The target is a winged helix-turn-helix transcriptional regulator from Methanolobus vulcani.

Target sequence: MKSTFMEKQFNTFLDALNNETRIKMLKIICENSMHISQIARELNVSVPVVSKHAAILEDANLISRKVFGKSHVLSVKDKNVLSNTVYYNDMVYNEREKYSNIRISEDYSKVYSTIQRLMSA

Starting nanobody, numbered sequentially along the chain: QVQLQESGGGLVQAGGSLRLSCAASGRTSSILVMGWFRKAPGKEREFVAAIILFINNTYYADSVKGRFAFSRDNAKNTVYLQMNSLKPEDTAVYYCVANSGLIDSPYSSGSYDYWGQGTQVTVSS

Computed backbone of the complex, before any changes:
Amino acid sequence: MKSTFMEKQFNTFLDALNNETRIKMLKIICENSMHISQIARELNVSVPVVSKHAAILEDANLISRKVFGKSHVLSVKDKNVLSNTVYYNDMVYNEREKYSNIRISEDYSKVYSTIQRLMSA
Amino acid sequence: QVQLQESGGGLVQAGGSLRLSCAASGRTSSILVMGWFRKAPGKEREFVAAIILFINNTYYADSVKGRFAFSRDNAKNTVYLQMNSLKPEDTAVYYCVANSGLIDSPYSSGSYDYWGQGTQVTVSS
């Protein structure tokens, strides 16, 4: 099966979101820009782990970084990134016959269900 | 089934700024990609910028990188093109474009089924 430009873009995006810690990071950064050490404390994980995940999110163009001396402050590029991901899943499901010849990563439903679980209130 | 309405064009001095708006109406829930093309007299239509709406991947022509930027208002189905440091060479009719299906290239005018009527941008020296 031939990979399309759009499939590649969506699958790169979904791969970056295919990790519960990265989704949790996006959720809290969407509320406020945060220093990496604050994110580590909020999520009860080490600073090196947060830094590794931040690099993955930055490479996927989901966050930006500002450096103030040794301080790294992370911000989301789109405050609606998680809600947009849920909306895209609903669109793909409702229009699936239209997209049936285009392969989207099988992990999308896993990403979607993780986002829904973490954002339910 | 999708209508696009541009606004925000006008006359501006070189070095100035404009913000173009494109409001989508009709069956907008299926729009995956929006963008801008421009047409100057005596020239072919030229790609300016595009955005994949749900993942916010943006693409810019080399001639506008660093000067033009997308933003969007999800609540209004509206995208904006902020145009800074405008040059006389940016003078053109700017067309909002969109596609509801998947595309193979954001750079090709043939990728886009929906086109607005255009808004004139004139940059004087």

All structures and changes in binding described here are computed predictions, and none has been measured.

The first trial puts phenylalanine in place of Asp104, a CDR3 residue that only grazes the target's Thr4 and Phe5. The variant underperforms in silico by a wide margin, and the starting design remains the baseline. No reliable pose emerges, so the cause is uncertain, though a bulky ring may be a poor replacement for a small, charged side chain here.

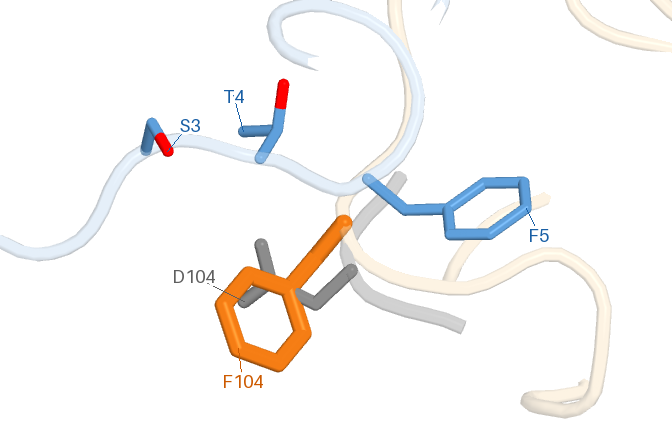
Phenylalanine in place of Asp104 near target Ser3, Thr4 and Phe5, with the old side chain gray, the new one orange and target residues blue. The close-ups each come from a single predicted structure, whose polar contacts are dashed; the discussion ignores those that don't recur across predictions.

Trial 2 tests lysine in place of Ser29 in CDR1, where the serine lightly brushes the target's Tyr87 and Met91. Predicted binding is essentially unchanged, and the substitution is not kept. The lysine rests against Tyr87, but this contact apparently adds little.

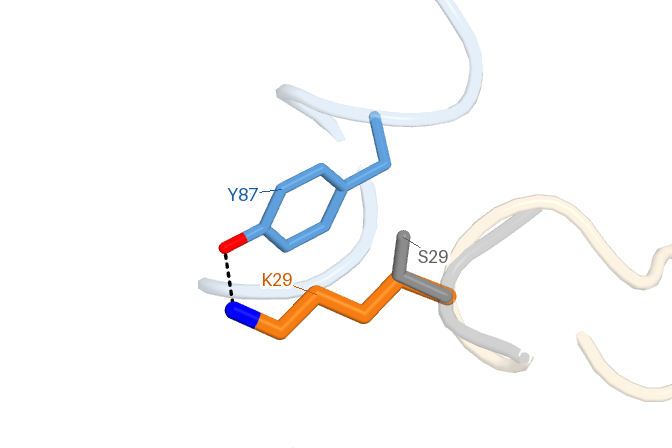
Lysine in place of Ser29 beside target Tyr87, with the old binder laid onto the new pose.

Trial 3 introduces asparagine in place of Ile55, a CDR2 residue lying against Gln9, Phe10 and Phe13 on a target helix. The modelled interface improves, and this design becomes the baseline. Asn55 hydrogen-bonds to the target's Gln9 and, through its backbone, to Asn61. The binder's Phe54 also gains contact with Gln9, while its Asn56 loses a hydrogen bond to target Asp78. A compact polar group probably suits the spot because it can pair with the glutamine's amide, which isoleucine cannot do.

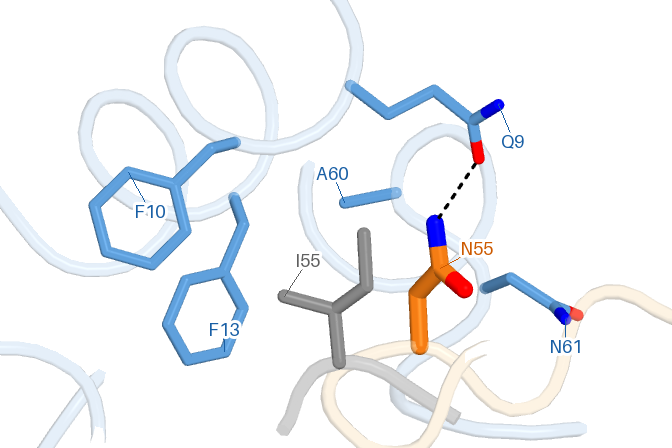
Asparagine in place of Ile55, with target Gln9, Phe10, Phe13, Ala60 and Asn61.

In trial 4, glutamine stands in place of Asn57, a CDR2 residue that hydrogen-bonds to the target's Gln9 and Asn61. The variant performs about as well as the baseline in silico and is set aside. The longer side chain only skims those residues, and the binder's Val33 loses contact with target Met6. These losses do not explain the unchanged outcome.

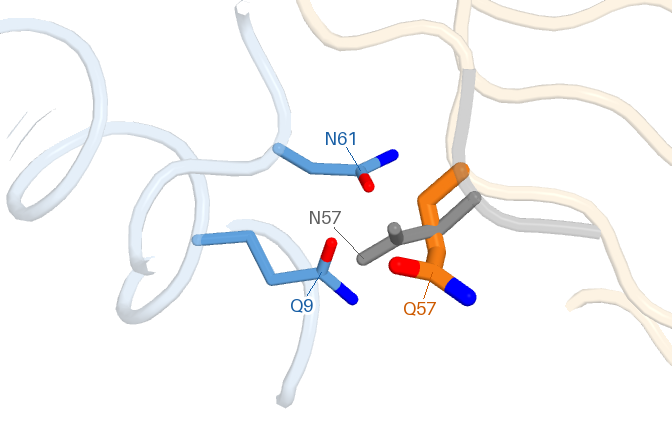
Glutamine in place of Asn57, with target Gln9 and Asn61.

Trial 5 puts serine in place of Gly101 in CDR3, which has only marginal contact with the target's Tyr99. The modelled interface neither improves nor deteriorates, so the glycine stays. Serine lies loosely near the target's Glu95, Lys98 and Tyr99, which suggests room for a side chain but no firm partner.

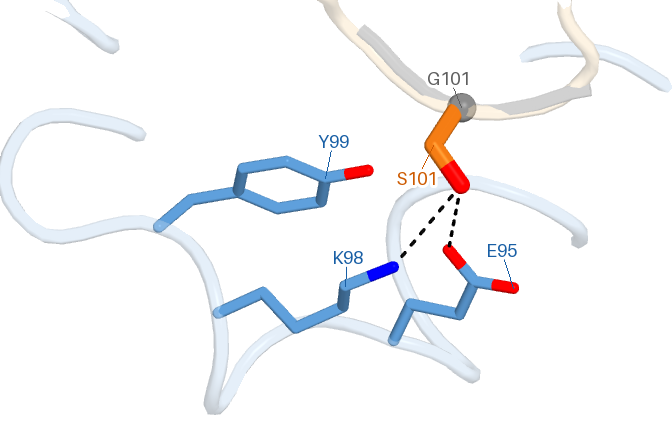
Serine in place of Gly101, with target Glu95, Lys98 and Tyr99.

Trial 6 tests tyrosine in place of Asp104, which in the current baseline rests against the target's Thr4. The substitution is predicted to weaken binding and is dropped. Tyrosine makes only glancing contact with target Met1, Lys2 and Phe5, while the binder's Val33 and Leu102 lose their contacts with Met6 and Phe10, respectively. Together with the phenylalanine result, this suggests that an aromatic ring finds no pocket here and may unsettle the loop.

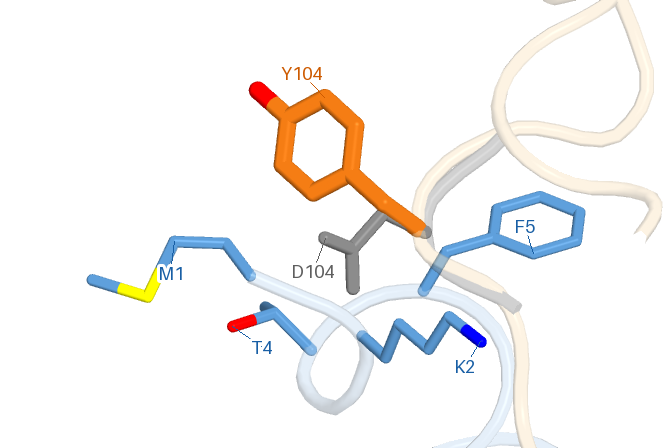
Tyrosine in place of Asp104, with target Met1, Lys2, Thr4 and Phe5.

Trial 7 places glutamate in place of Gly101, at the fringe of the target's Tyr99. No appreciable change in binding is predicted, and the baseline stands. The glutamate approaches target Lys98 without forming a salt bridge. CDR1 gains backbone hydrogen bonds to Tyr87 and Tyr88 of the target, while the binder's Leu102 loses its backbone bond to Tyr99, so gains and losses may cancel.

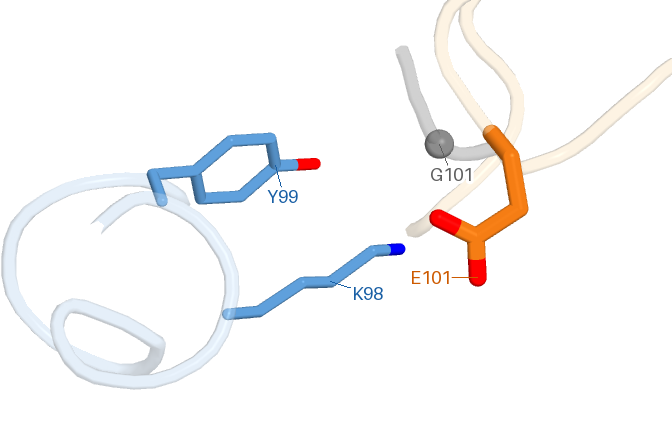
Glutamate in place of Gly101, with target Lys98 and Tyr99.

Trial 8 introduces tyrosine in place of Asn55, the residue that hydrogen-bonds to the target's Gln9 and, by its backbone, to Asn61. This variant is expected to be a much weaker binder and is discarded. It yields no trustworthy pose, but a plausible reading is that the ring is too large for the space between those target residues.

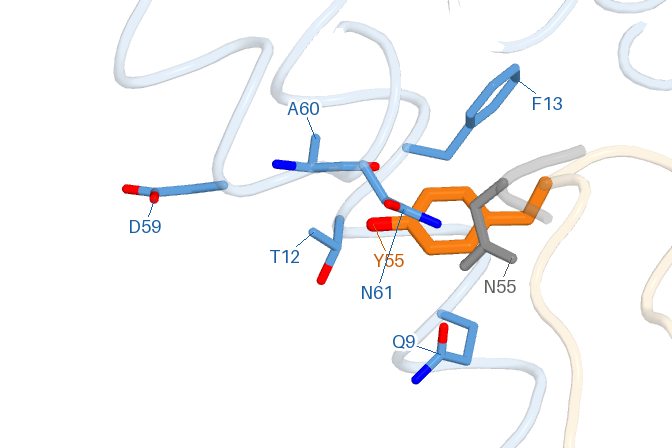
Tyrosine in place of Asn55, with target Gln9, Thr12, Phe13, Asp59, Ala60 and Asn61.

Trial 9 tests serine in place of Asn55, again starting from the hydrogen bonds to target Gln9 and Asn61. The variant outperforms the baseline in silico and replaces it. Serine preserves those bonds and also nestles against Gln9. The binder's Asn56 now bonds to the backbone of Asn61 and contacts Lys77, and framework Arg72 meets target Asp78, although some hydrophobic contacts with Met6, Phe10 and Tyr88 are lost. The smaller polar side chain may let CDR2 settle closer to the target's loops.

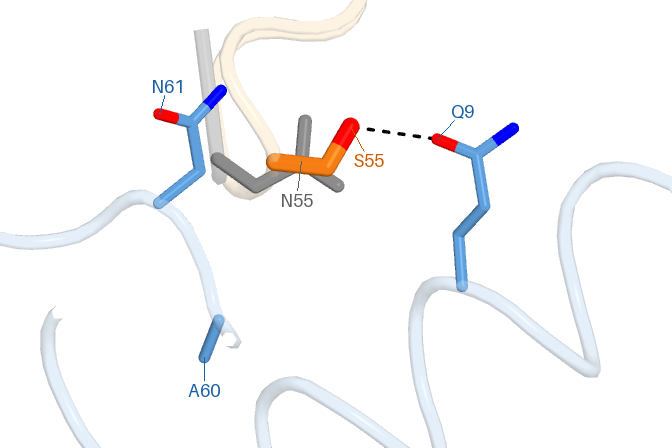
Serine in place of Asn55, with target Gln9, Ala60 and Asn61.

In trial 10, valine stands in place of Leu53, a CDR2 residue with no persistent target contact. The modelled interface deteriorates sharply, and leucine is retained. Valine just reaches the target's Tyr88, while framework Asn74 loses both its backbone hydrogen bond and its packing with target Lys79. The effect is probably indirect, with leucine helping to hold the loop and adjacent framework in position.

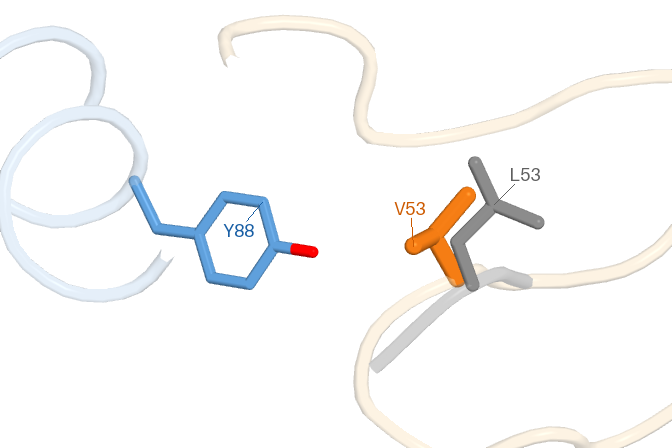
Valine in place of Leu53, with target Tyr88.

Trial 11 returns to glutamine in place of Asn57, now in the Ser55 baseline, where the asparagine hydrogen-bonds to the target's Gln9. The substitution is predicted to weaken binding greatly and is rejected. Glutamine again only skims Gln9 and Asn61. Despite some new contacts elsewhere, the binder's Ser55 no longer fits snugly against Gln9, and Arg72 parts from target Asp78. Since the same substitution is neutral beside Asn55, the arrangement around Ser55 may be less tolerant of the extra length.

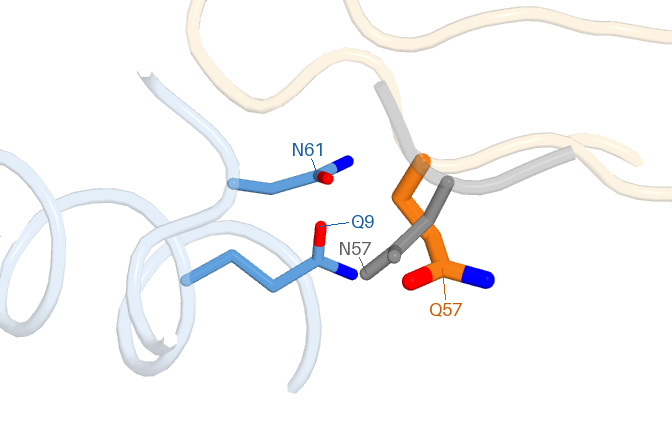
Glutamine in place of Asn57 in the Ser55 design, with target Gln9 and Asn61.

Trial 12 puts tyrosine in place of Leu102, a CDR3 residue that sits against the target's Met6, Met91 and Tyr99 and bonds to Tyr99 through its backbone. The variant falls far short of the baseline in silico, so leucine stays. Tyrosine keeps these contacts and adds target Phe10, but the binder's Ile52, Ser55 and Arg72 lose packing against Met6, Gln9 and Asp78, respectively. The larger ring may fit only by displacing other parts of the binder.

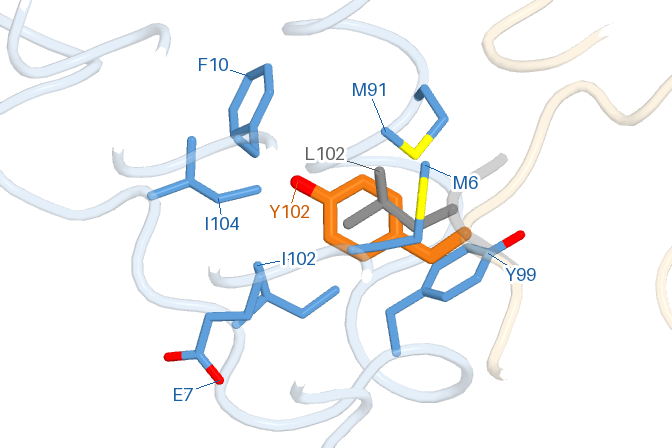
Tyrosine in place of Leu102, with target Met6, Glu7, Phe10, Met91, Tyr99, Ile102 and Ile104.

Trial 13 tests histidine in place of Ser55, which lies against the target's Gln9, hydrogen-bonds to it and makes a backbone bond to Asn61. A much weaker binder is expected, and the substitution is not adopted. Histidine reproduces the serine's contacts, and the binder's Leu53 and Phe54 gain contact with target Tyr88, but its Asn56 loses Asn61 and Lys77. Hydrogen bonding alone seems insufficient when the side chain is large enough to shift its neighbors.

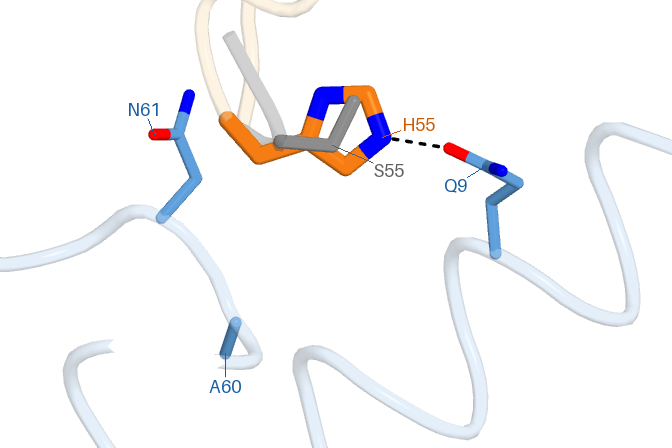
Histidine in place of Ser55, with target Gln9, Ala60 and Asn61.

Trial 14 introduces serine in place of Leu102, whose side chain meets the target's Met6, Met91 and Tyr99. The modelled interface deteriorates markedly, leaving the baseline unchanged. Serine touches Met6 and hydrogen-bonds to Tyr99, but no longer has close nonpolar contact with Met91 or Tyr99. Taken with the tyrosine variant, this implies a hydrophobic site best filled by a side chain of about leucine's size.

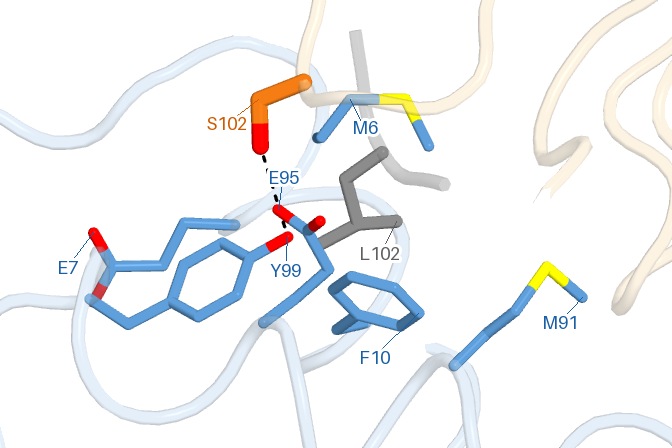
Serine in place of Leu102, with target Met6, Glu7, Phe10, Met91, Glu95 and Tyr99.

In trial 15, isoleucine stands in place of Tyr59, a CDR2 residue that leans on the target's Phe5 and hydrogen-bonds to Gln9. Binding is predicted to weaken substantially, and tyrosine is kept. Isoleucine makes no lasting target contact, and framework contacts with target Asp78 and Lys79 are also lost. It probably lacks the reach to meet Phe5, and it has no hydroxyl to offer Gln9.

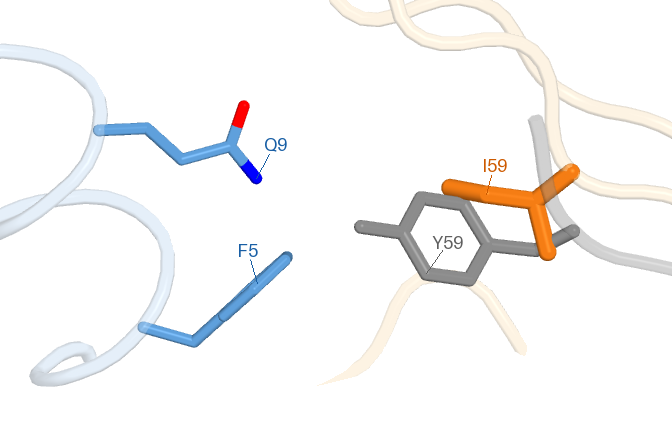
Isoleucine in place of Tyr59, with target Phe5 and Gln9.

Trial 16 puts methionine in place of Phe54, whose ring in CDR2 lies against the target's Met6, Gln9, Phe10 and Phe13. The variant underperforms heavily in silico and is not carried forward. Without a dependable pose the explanation is tentative, but a flexible chain may not cover this largely hydrophobic helix face as a flat, rigid ring does.

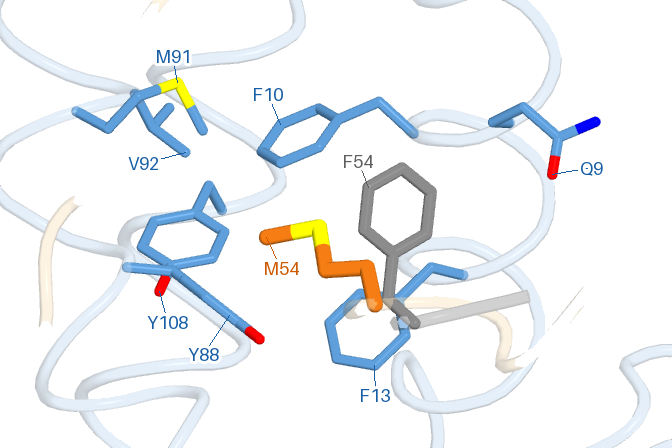
Methionine in place of Phe54, with target Gln9, Phe10, Phe13, Tyr88, Met91, Val92 and Tyr108.

Trial 17 tests methionine in place of Ser55, the hydrogen-bonding partner of the target's Gln9 and Asn61. The result is expected to be a far weaker binder, and serine remains. Methionine contacts Gln9, Phe13 and Ala60 and keeps the backbone bond to Asn61, but forms no hydrogen bond to Gln9. The binder's Tyr59 also loses its bond to Gln9, and Asn56 loses Asn61 and Lys77. Added hydrophobic contact apparently cannot make up for the disrupted polar network.

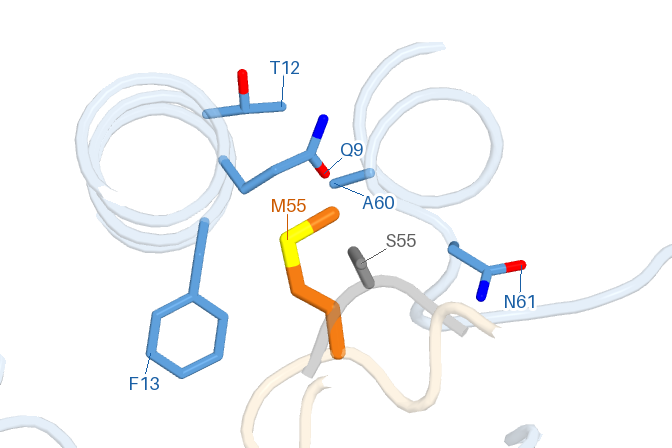
Methionine in place of Ser55, with target Gln9, Thr12, Phe13, Ala60 and Asn61.

Trial 18 introduces aspartate in place of Ser30 in CDR1, which lightly touches the target's Tyr87 and Tyr88. The modelled interface deteriorates severely, and the baseline is retained. Aspartate still grazes Tyr87, and the binder's Phe54 gains contact with Tyr88. These small changes do not account for the result, although an unpaired charge beside aromatic residues could be costly.

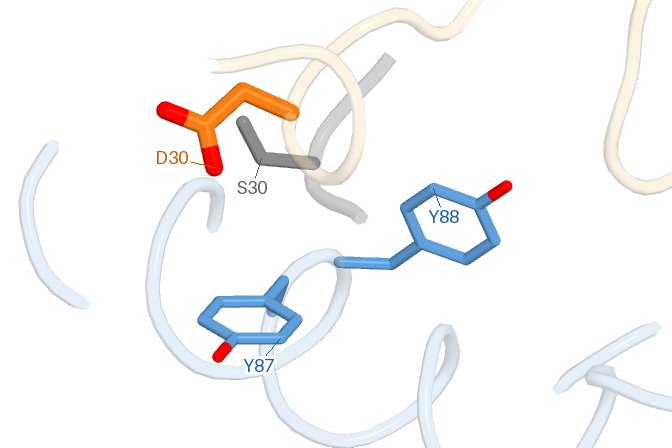
Aspartate in place of Ser30, with target Tyr87 and Tyr88.

The best design overall comes from trial 9 and differs from the start only by serine in place of Ile55. It is expected to be a much stronger binder than the starting nanobody, though its modelled interface carries only moderate confidence.

Final sequence: QVQLQESGGGLVQAGGSLRLSCAASGRTSSILVMGWFRKAPGKEREFVAAIILFSNNTYYADSVKGRFAFSRDNAKNTVYLQMNSLKPEDTAVYYCVANSGLIDSPYSSGSYDYWGQGTQVTVSS

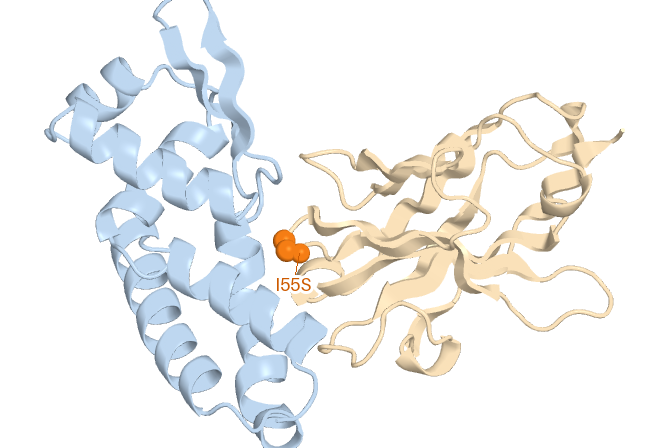
The final complex, with the target pale blue, the binder pale orange and the changed side chain, Ser55, as orange spheres.

Against this target, the predictions favor a binder that covers the hydrophobic helical surface formed by Phe5, Met6, Phe10, Phe13 and Met91 while supplying hydrogen bonds to Gln9 and Asn61. On the binder, the nonpolar contacts are best served by an aromatic ring at position 54, a medium-sized aliphatic side chain at 102 and a tyrosine at 59, which reaches both Phe5 and Gln9 of the target. Position 55 calls for a small polar residue, with serine ahead of asparagine, and beside that serine the short amide of Asn57 is preferred. Leu53 is worth keeping despite its lack of steady target contact, possibly because it supports framework contacts with the target loop around Lys79. Binder positions 29 and 101 tolerate the substitutions tried without benefit. The predictions disfavor bulky or hydrophobic residues at 55, aromatic rings at 104, aspartate at 30, and either tyrosine or serine at 102.